# Designing a minibinder against a CheW-like protein

The target is a CheW-like domain-containing protein from Thiotrichales.

Target sequence: MLFVIFHVGDDRYVVDAKKVIEVVPLVKLSNFPNTANYVAGLCNYRATPVPVIDICCLLDGVMSRAVMSTRILLVKYTDYSDHEHHLGLIVEHATETISLEIECFHRSVQQSSENNYVSNMMTDERGIIQWVDVDRLLSQHDCDVLYGSPTEPEV

Starting binder sequence: RRARQEEIAAEYVRYFLANYGDDLESPLGAFRDFYRANYPELASDDPGDEELQAAFLDTGFIALDLLMEALSQ

In silico complex, binder last:
Amino acid sequence: MLFVIFHVGDDRYVVDAKKVIEVVPLVKLSNFPNTANYVAGLCNYRATPVPVIDICCLLDGVMSRAVMSTRILLVKYTDYSDHEHHLGLIVEHATETISLEIECFHRSVQQSSENNYVSNMMTDERGIIQWVDVDRLLSQHDCDVLYGSPTEPEV
Amino acid sequence: RRARQEEIAAEYVRYFLANYGDDLESPLGAFRDFYRANYPELASDDPGDEELQAAFLDTGFIALDLLMEALSQ
Repeated sequence: MLFVIFHVGDDRYVVDAKKVIEVVPLVKLSNFPNTANYVAGLCNYRATPVPVIDICCLLDGVMSRAVMSTRILLVKYTDYSDHEHHLGLIVEHATETISLEIECFHRSVQQSSENNYVSNMMTDERGIIQWVDVDRLLSQHDCDVLYGSPTEPEV
Repeated sequence: RRARQEEIAAEYVRYFLANYGDDLESPLGAFRDFYRANYPELASDDPGDEELQAAFLDTGFIALDLLMEALSQ
């Protein structure tokens, strides 16, 4: 299976290459008020505002560095209600692909919680590789904040 | 091959600057169009062609690096 590899600190992470729609340089984002700390802002893609999150902030609590190899991966994100969205991911060292056998990934012993998006991992001669499940990056609540909830009937 | 990928990436940068200038909305999308038009034997829309998909994306990452260097001049 083909993945795009990136880094958070010294740790390697991969995302399914089929989820990646576009790769853009780290551009200035429009402000997105009243969102979580890992929400970096909004970018425009084909005349549509797209929420952008900082993966380094989400995973490690430390903002990504603004260097040439730091990029925005525009991905297809399917929420828990099967609605498709575009989501921008700020990632460090997103400069290559890697082909990995799915059978080498094992479910993490970690509890399934809000951090279910890194529940599968493998080890090679260089250490641990963690598979980021794009569709699990946001809770349904966080998704509703970023993309808007459907209008619910007043009770 | 790395040297071939760098050659393709350099051709793309000239194409991009000529057609898009500094409009960075869809640099990988523009690369895909260029790659399919000029290197159809290396291109594939089939996700099952992982070697061809890897070559496309790896070349695309090199191409983006070269493009950003050119625009910083």

All structures and binding outcomes here are computed predictions, and none has been tested by experiment.

## 1. Leu57→Met + Asp58→Gly

In the binder's third helix, Leu57 rests against target Thr97, and Asp58 hydrogen-bonds to that threonine, including its backbone. The pair is expected to make little difference and is not kept. Met57 turns to target Leu2, while Gly58 loses the hydrogen bonds. Binder Phe61 now reaches Thr97, which may offset the loss.

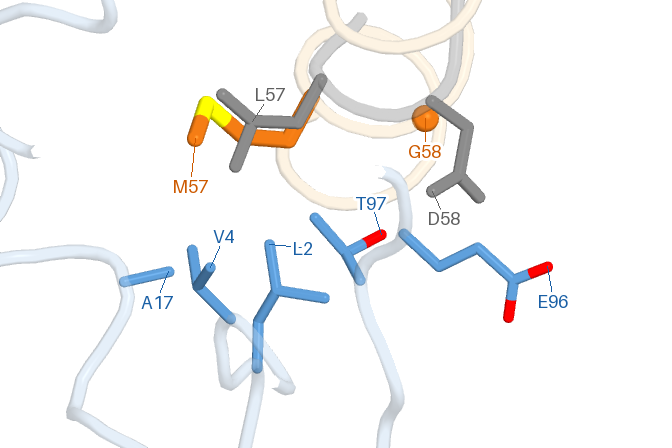
Leu57→Met + Asp58→Gly near target Leu2 and Thr97, with old side chains in gray, new ones in orange and target residues in blue. Each close-up shows one of several predicted models, with close polar atoms joined by dashes; the text follows the consensus of the predictions, so the two can differ.

## 2. Ala54→Tyr

Ala54, in the same helix, lies against target Leu2. Tyrosine is expected to hurt and is dropped. It adds contact with target Thr97 and Ile98 and bonds to the Thr97 backbone, but binder Asp58 loses its own bond to that backbone and binder Glu50 no longer nestles against target Met1. The large ring probably gains its contacts at its neighbours' expense.

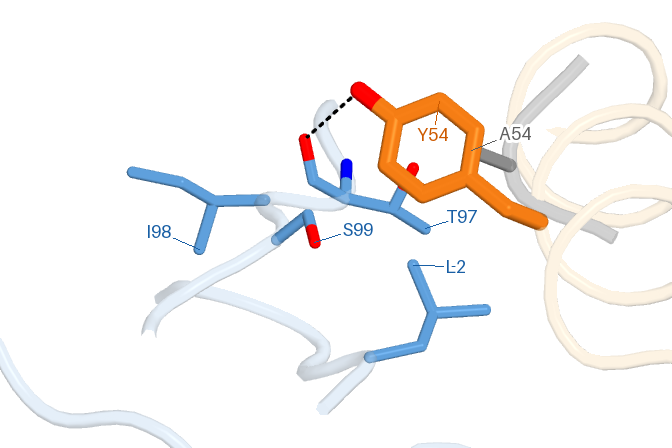
Ala54→Tyr beside target Leu2, Thr97 and Ile98.

## 3. Leu28→Ile + Leu57→Asp + Met68→Lys

Loop residue Leu28 touches target Glu22 and Val23, and its backbone bonds to Glu22. On the third helix, Leu57 meets target Thr97, and binder Met68 meets target Pro25 and Met68. This step is expected to hurt badly and is discarded. The variant cannot be placed reliably on the target. Putting charges at two nonpolar contacts is a plausible cause, though no single substitution can be blamed.

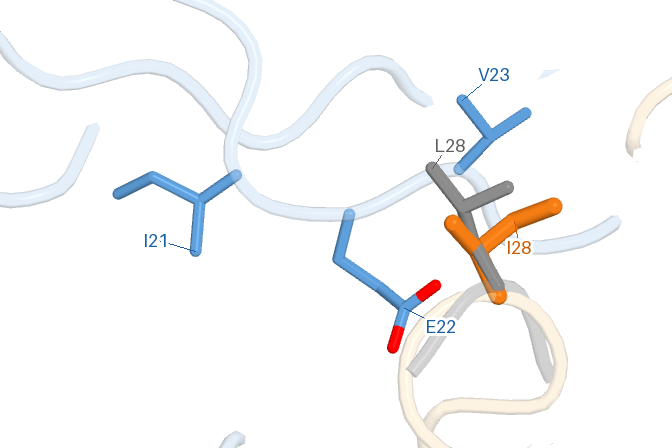
Leu28→Ile near target Glu22 and Val23, with the variant laid onto the earlier design's pose.

## 4. Arg32→Asn + Leu57→Ala + Leu64→Glu

Arg32, in the second helix, grazes target Ile21. Leu57 contacts target Thr97, and Leu64 lies against target Val23 and Arg71. A large loss of binding is predicted, so the starting design stays. No dependable binding mode emerges. Shortening one leucine and charging the other may remove too much hydrophobic surface, even with an arginine nearby to pair with the glutamate.

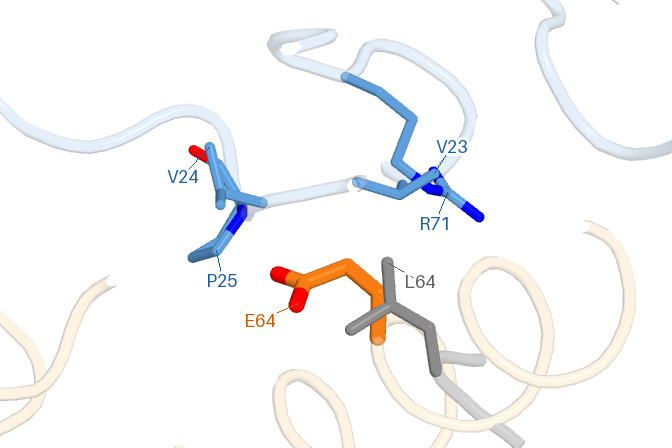
Leu64→Glu among target Val23, Val24, Pro25 and Arg71.

## 5. Pro47→Met + Glu69→Lys

Pro47, in the loop before the third helix, touches target Lys18, while Glu69 only brushes target Met68. The substitutions are expected to hurt and are set aside. Lys69 settles against target Met68, but Met47 finds no lasting partner. Losing the proline's contact and its restraint on the loop may outweigh that gain.

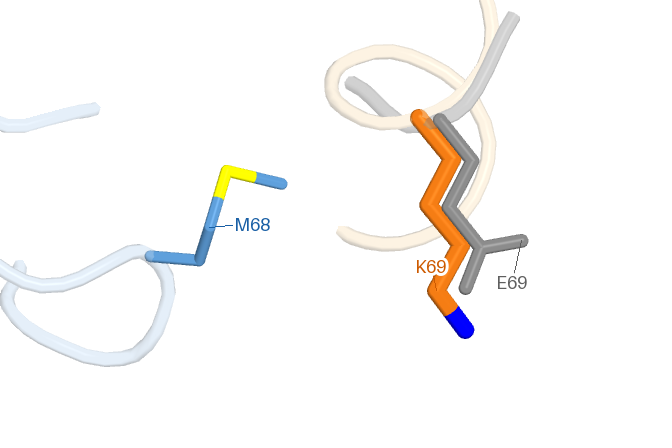
Glu69→Lys beside target Met68.

## 6. Phe61→Tyr + Asp65→Ser

Phe61 sits in a patch formed by target Val4, Val23, Ala94, Thr95 and Glu96. A helical turn away, Asp65 makes a salt bridge with target Arg71. Predicted binding is about the same, and the pair is not adopted. The binder takes a different pose, however: Tyr61 touches Val23 and bonds to the Ala94 backbone, and Ser65 bonds to the backbone of target Ile21. The tie therefore says little about whether these residues suit the original pose.

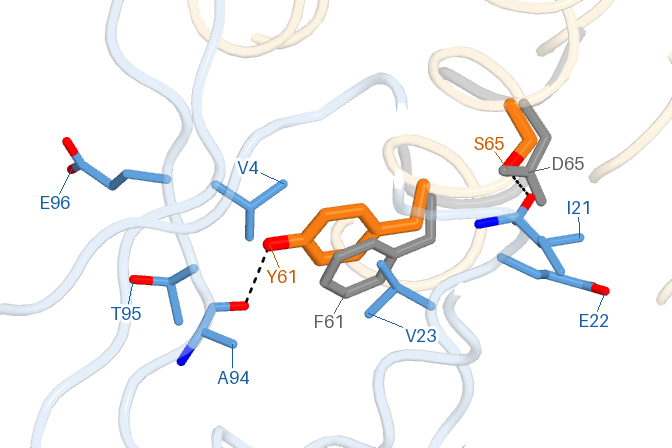
Phe61→Tyr + Asp65→Ser near target Ile21, Val23 and Ala94, with the old binder laid onto the new pose.

## 7. Glu25→Asp + Leu28→Phe

Both positions lie in one binder loop, where Glu25 bonds to the backbone of target Arg46 and Leu28 contacts target Glu22 and Val23. Together the changes are expected to hurt, and neither is kept. Phe28 preserves the leucine's contacts, but Asp25 loses the hydrogen bond, and binder Leu24 leaves target Pro25. The shorter acid may simply lack the reach.

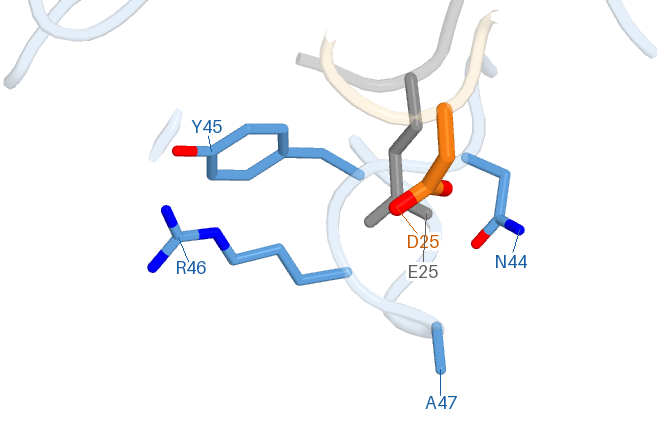
Glu25→Asp near target Asn44, Tyr45 and Arg46.

## 8. Arg1→Asn

The binder's first residue has no stable contact with the target. Replacing it is expected to help, and this variant becomes the best design so far. Asn1 makes no stable contact either, so the interface does not explain the gain.

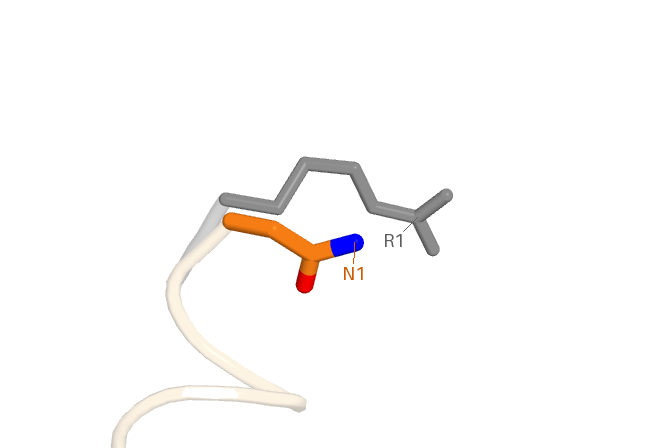
Arg1→Asn, with no target residue close enough to be drawn.

## 9. Gly48→Asp + Gln53→Lys

Gly48, in the loop before the third helix, has no regular partner, and Gln53, within that helix, skims target Leu2. This step is expected to help greatly, and both substitutions are carried forward. Asp48 forms a salt bridge with target Lys18. Lys53 lies along Leu2 and bonds to the backbone of target Val20, a role suited to its long nonpolar stem and charged tip.

The pose also shifts. Binder Leu28 gains target Val24, Pro25 and Val27, while binder Glu25 and Ser26 give up their hydrogen bonds. The benefit probably reflects both the new polar links and the reseated loop, and cannot be assigned to either substitution alone.

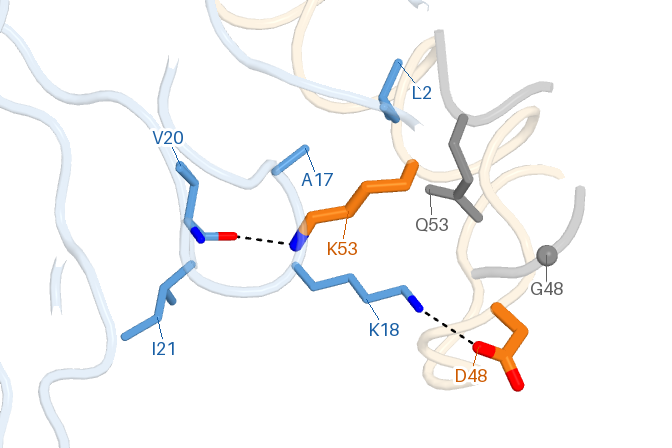
Gly48→Asp + Gln53→Lys near target Leu2, Lys18 and Val20.

## 10. Phe56→Met + Leu57→Met

In the shifted pose, Phe56 rests on target Glu22, and Leu57 on target Val20 and Thr97. The two methionines are expected to hurt severely and are rejected. Met56 loses touch with the target, and Met57 retains only Thr97. The binder moves again, regaining the Glu25 and Ser26 bonds but pulling Leu28 off target Val24, Pro25 and Val27. Since Met57 was tolerated in step 1, loss of the phenylalanine is the likelier cause, although that test involved the earlier pose.

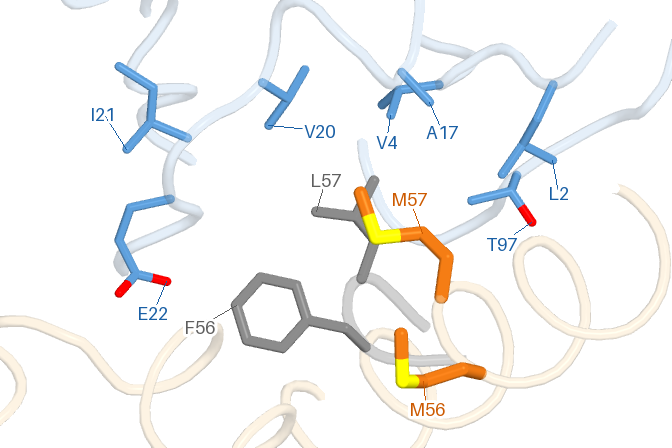
Phe56→Met + Leu57→Met near target Val20, Glu22 and Thr97.

## 11. Gly29→Glu + Phe61→Trp + Asp65→Trp

The backbone of loop residue Gly29 bonds to target Arg46. Phe61 fills the patch around target Val4, Val23, Leu73 and Ala94, and Asp65 pairs with target Arg71. Binding is predicted to suffer greatly, and the best design so far stands. The pose changes: Glu29 makes no lasting contact, Trp61 stays near Val4 and Ala94 but leaves Leu73, and Trp65 lands around target Ala17 and Val20, with the salt bridge gone. Two bulky rings on one helical face probably cannot fit the previous arrangement.

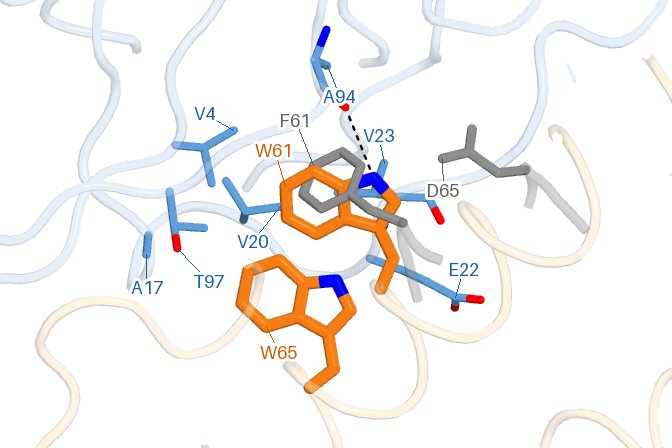
Phe61→Trp + Asp65→Trp near target Val4, Ala17, Val20, Val23 and Ala94.

## 12. Arg14→Asp + Asp58→Asn + Leu66→Ile

Arg14 in the first helix and Leu66 in the third make no sustained target contact, while Asp58 hydrogen-bonds to target Thr97. No appreciable change is expected, and the set is not retained. Asp14 and Ile66 remain out of contact, and Asn58 reproduces the bonds to Thr97, suggesting that these do not require a negative charge.

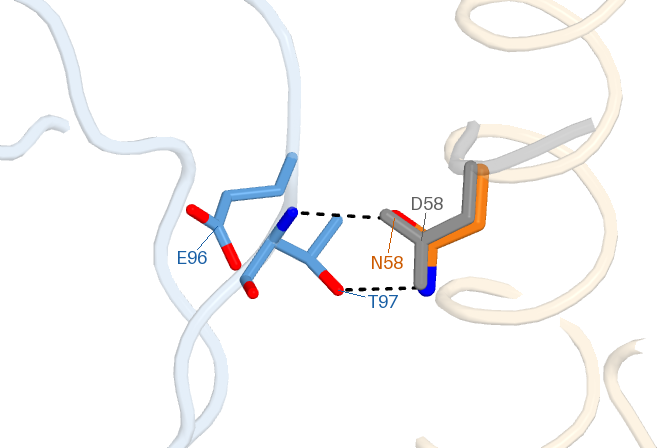
Asp58→Asn beside target Glu96 and Thr97.

## 13. Pro27→Gly + Leu52→Lys + Asp58→Asn

Neither loop residue Pro27 nor third-helix Leu52 now engages the target, and Asp58 bonds to target Thr97. This combination is expected to help and becomes the best design so far. Asn58 keeps the same contacts, while Gly27 and Lys52 make none that last. Because Asn58 brought no evident gain in step 12, the benefit may come indirectly from a more flexible loop or a more polar surface. The contacts do not settle the question.

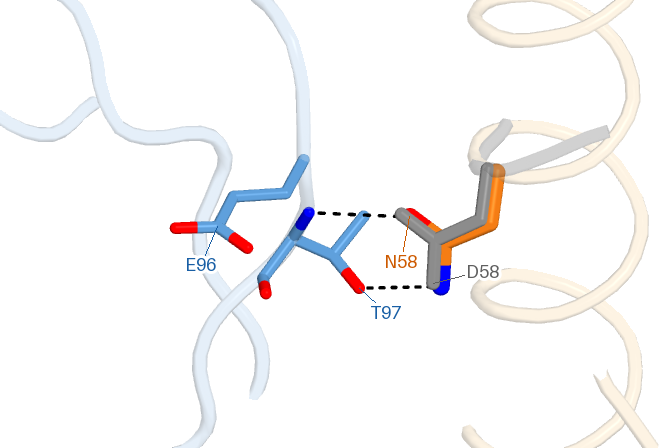
Asp58→Asn next to target Glu96 and Thr97.

## 14. Leu28→Tyr + Lys53→Asp + Asn58→Ala

Leu28 is now nestled among target Val24, Val27, Cys43 and Tyr45. Lys53 holds target Leu2 and the Val20 backbone, and Asn58 bonds to target Thr97. These substitutions are expected to hurt a great deal and are discarded. Tyr28 keeps the leucine's partners and adds a bond to the backbone of target Pro25, but Asp53 hardly reaches Leu2 and Ala58 lets go of Thr97. Losing both helix attachments is the likely cost. Position 53 may matter more, as Gly58 was tolerated in step 1.

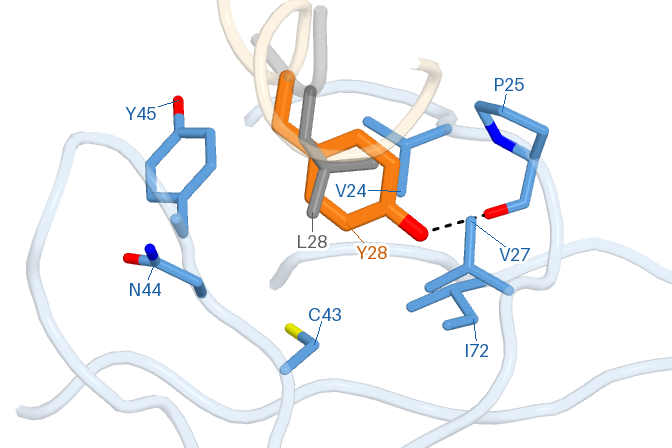
Leu28→Tyr among target Val24, Pro25, Val27, Cys43 and Tyr45.

## 15. Gly29→Gln + Leu57→Trp

Gly29 bonds through its backbone to target Arg46, and Leu57 touches target Thr97. The prediction is for much weaker binding, so neither substitution stays. Gln29 touches Arg46 without the hydrogen bond, and Trp57 spreads onto target Val20, Glu22 and Val23. Binder Arg32 gains a salt bridge with Glu22, but binder Leu28 slips from target Val27 and Cys43. Added bulk at either position could be unseating the loop.

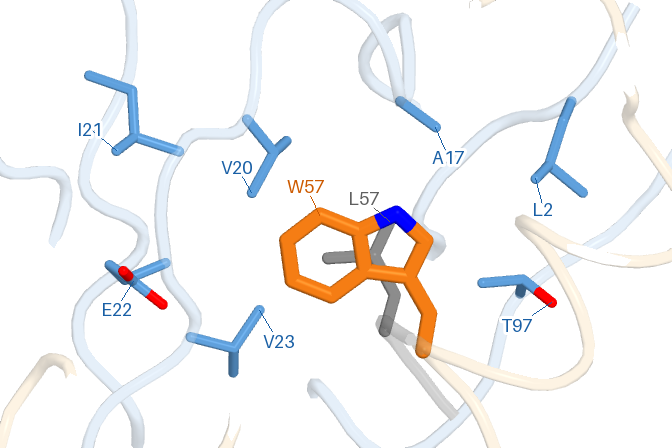
Leu57→Trp near target Val20, Glu22, Val23 and Thr97.

## 16. Asp48→Glu + Glu50→Tyr

Asp48 forms the salt bridge with target Lys18. Glu50, early in the third helix, contacts target Met1 and Leu2 and bonds to the Leu2 backbone. The step is expected to be neutral and is not carried forward. Glu48 loses the salt bridge, while Tyr50 stays against Met1 and Leu2 and trades the backbone bond for one to Lys18. One way of engaging the lysine seems to replace another.

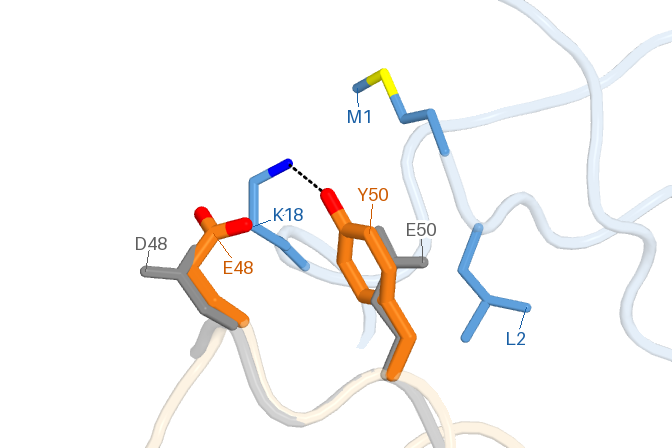
Asp48→Glu + Glu50→Tyr near target Met1, Leu2 and Lys18.

## 17. Arg32→Phe + Phe61→Trp

Arg32 lies against target Glu22, close to the like charge of target Arg46. Phe61 occupies its patch around target Val4, Val23 and Leu73. The pair is expected to hurt and is dropped. Phe32 removes the charge conflict and touches target Ile21 and Arg46, but binder Gly29 loses its bond to Arg46. Trp61 bonds to the backbone of target Thr95 while leaving Val4 and Leu73. As in step 11, tryptophan may fit the patch less well, though it is never tested alone.

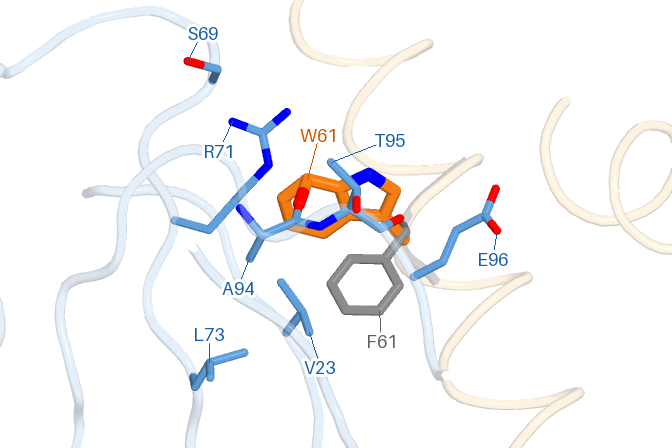
Phe61→Trp near target Val23, Arg71, Leu73, Ala94 and Thr95.

## 18. Leu28→Phe + Lys53→Arg

Leu28 contacts target Val24, Val27, Cys43 and Tyr45, and Lys53 engages target Leu2 and the Val20 backbone. The substitutions are expected neither to help nor to hurt, and the best design so far is unchanged. Phe28 keeps the leucine's partners and adds target Asn44. Arg53 loses the Val20 bond but lies along target Leu2, Ala17 and Lys18. Each probably preserves enough of the original chemistry to serve.

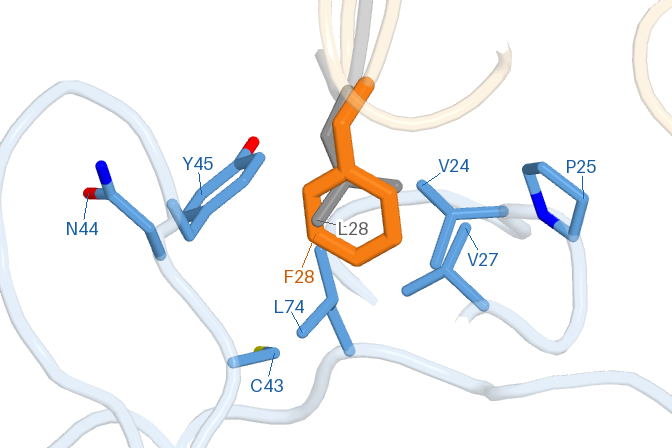
Leu28→Phe among target Val24, Val27, Cys43, Asn44 and Tyr45.

## The final design and what the target favors

The best design overall comes from step 13 and carries Arg1→Asn + Pro27→Gly + Gly48→Asp + Leu52→Lys + Gln53→Lys + Asp58→Asn. Its interface is modelled with confidence, and it is predicted to bind far better than the starting design.

Final binder sequence: NRARQEEIAAEYVRYFLANYGDDLESGLGAFRDFYRANYPELASDDPDDEEKKAAFLNTGFIALDLLMEALSQ

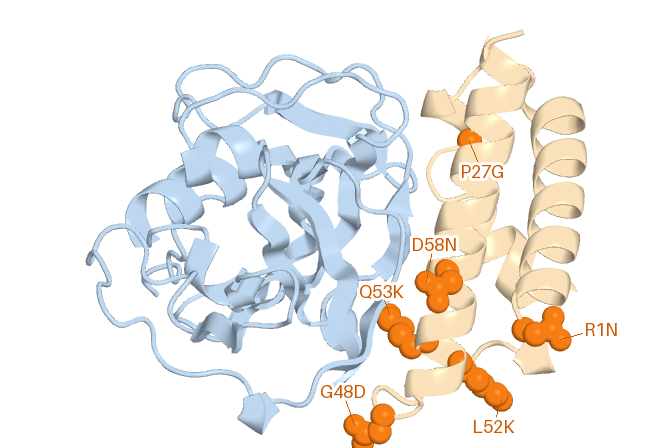
The final complex, with the target in pale blue, the binder in pale orange and side chains that differ from the start as orange spheres.

The predictions favor a binder whose third helix carries most of the interface. Phe61 fills the patch around target Val4, Val23, Leu73 and Ala94, supported by Leu64 against target Val23 to Pro25, Phe56 against target Glu22 and Leu57 against target Thr97. A second hydrophobic anchor, leucine or phenylalanine at binder position 28, sits among target Val24, Val27, Cys43 and Tyr45, with Gly29 presenting its backbone to target Arg46.

Around these anchors, the models favor a long, basic side chain at binder position 53 beside target Leu2, and a partner for target Lys18, such as Asp48 or Tyr50. Aspartate or asparagine at position 58 supplies hydrogen bonds to target Thr97, and Asp65 pairs with target Arg71.

The clearest thing to avoid is a large ring in place of binder Ala54. With less certainty, since the substitutions came in groups, the predictions also disfavor tryptophan at binder positions 57, 61 and 65, a longer side chain at 29, loss of the ring at 56, and acids at 53, 57 or 64.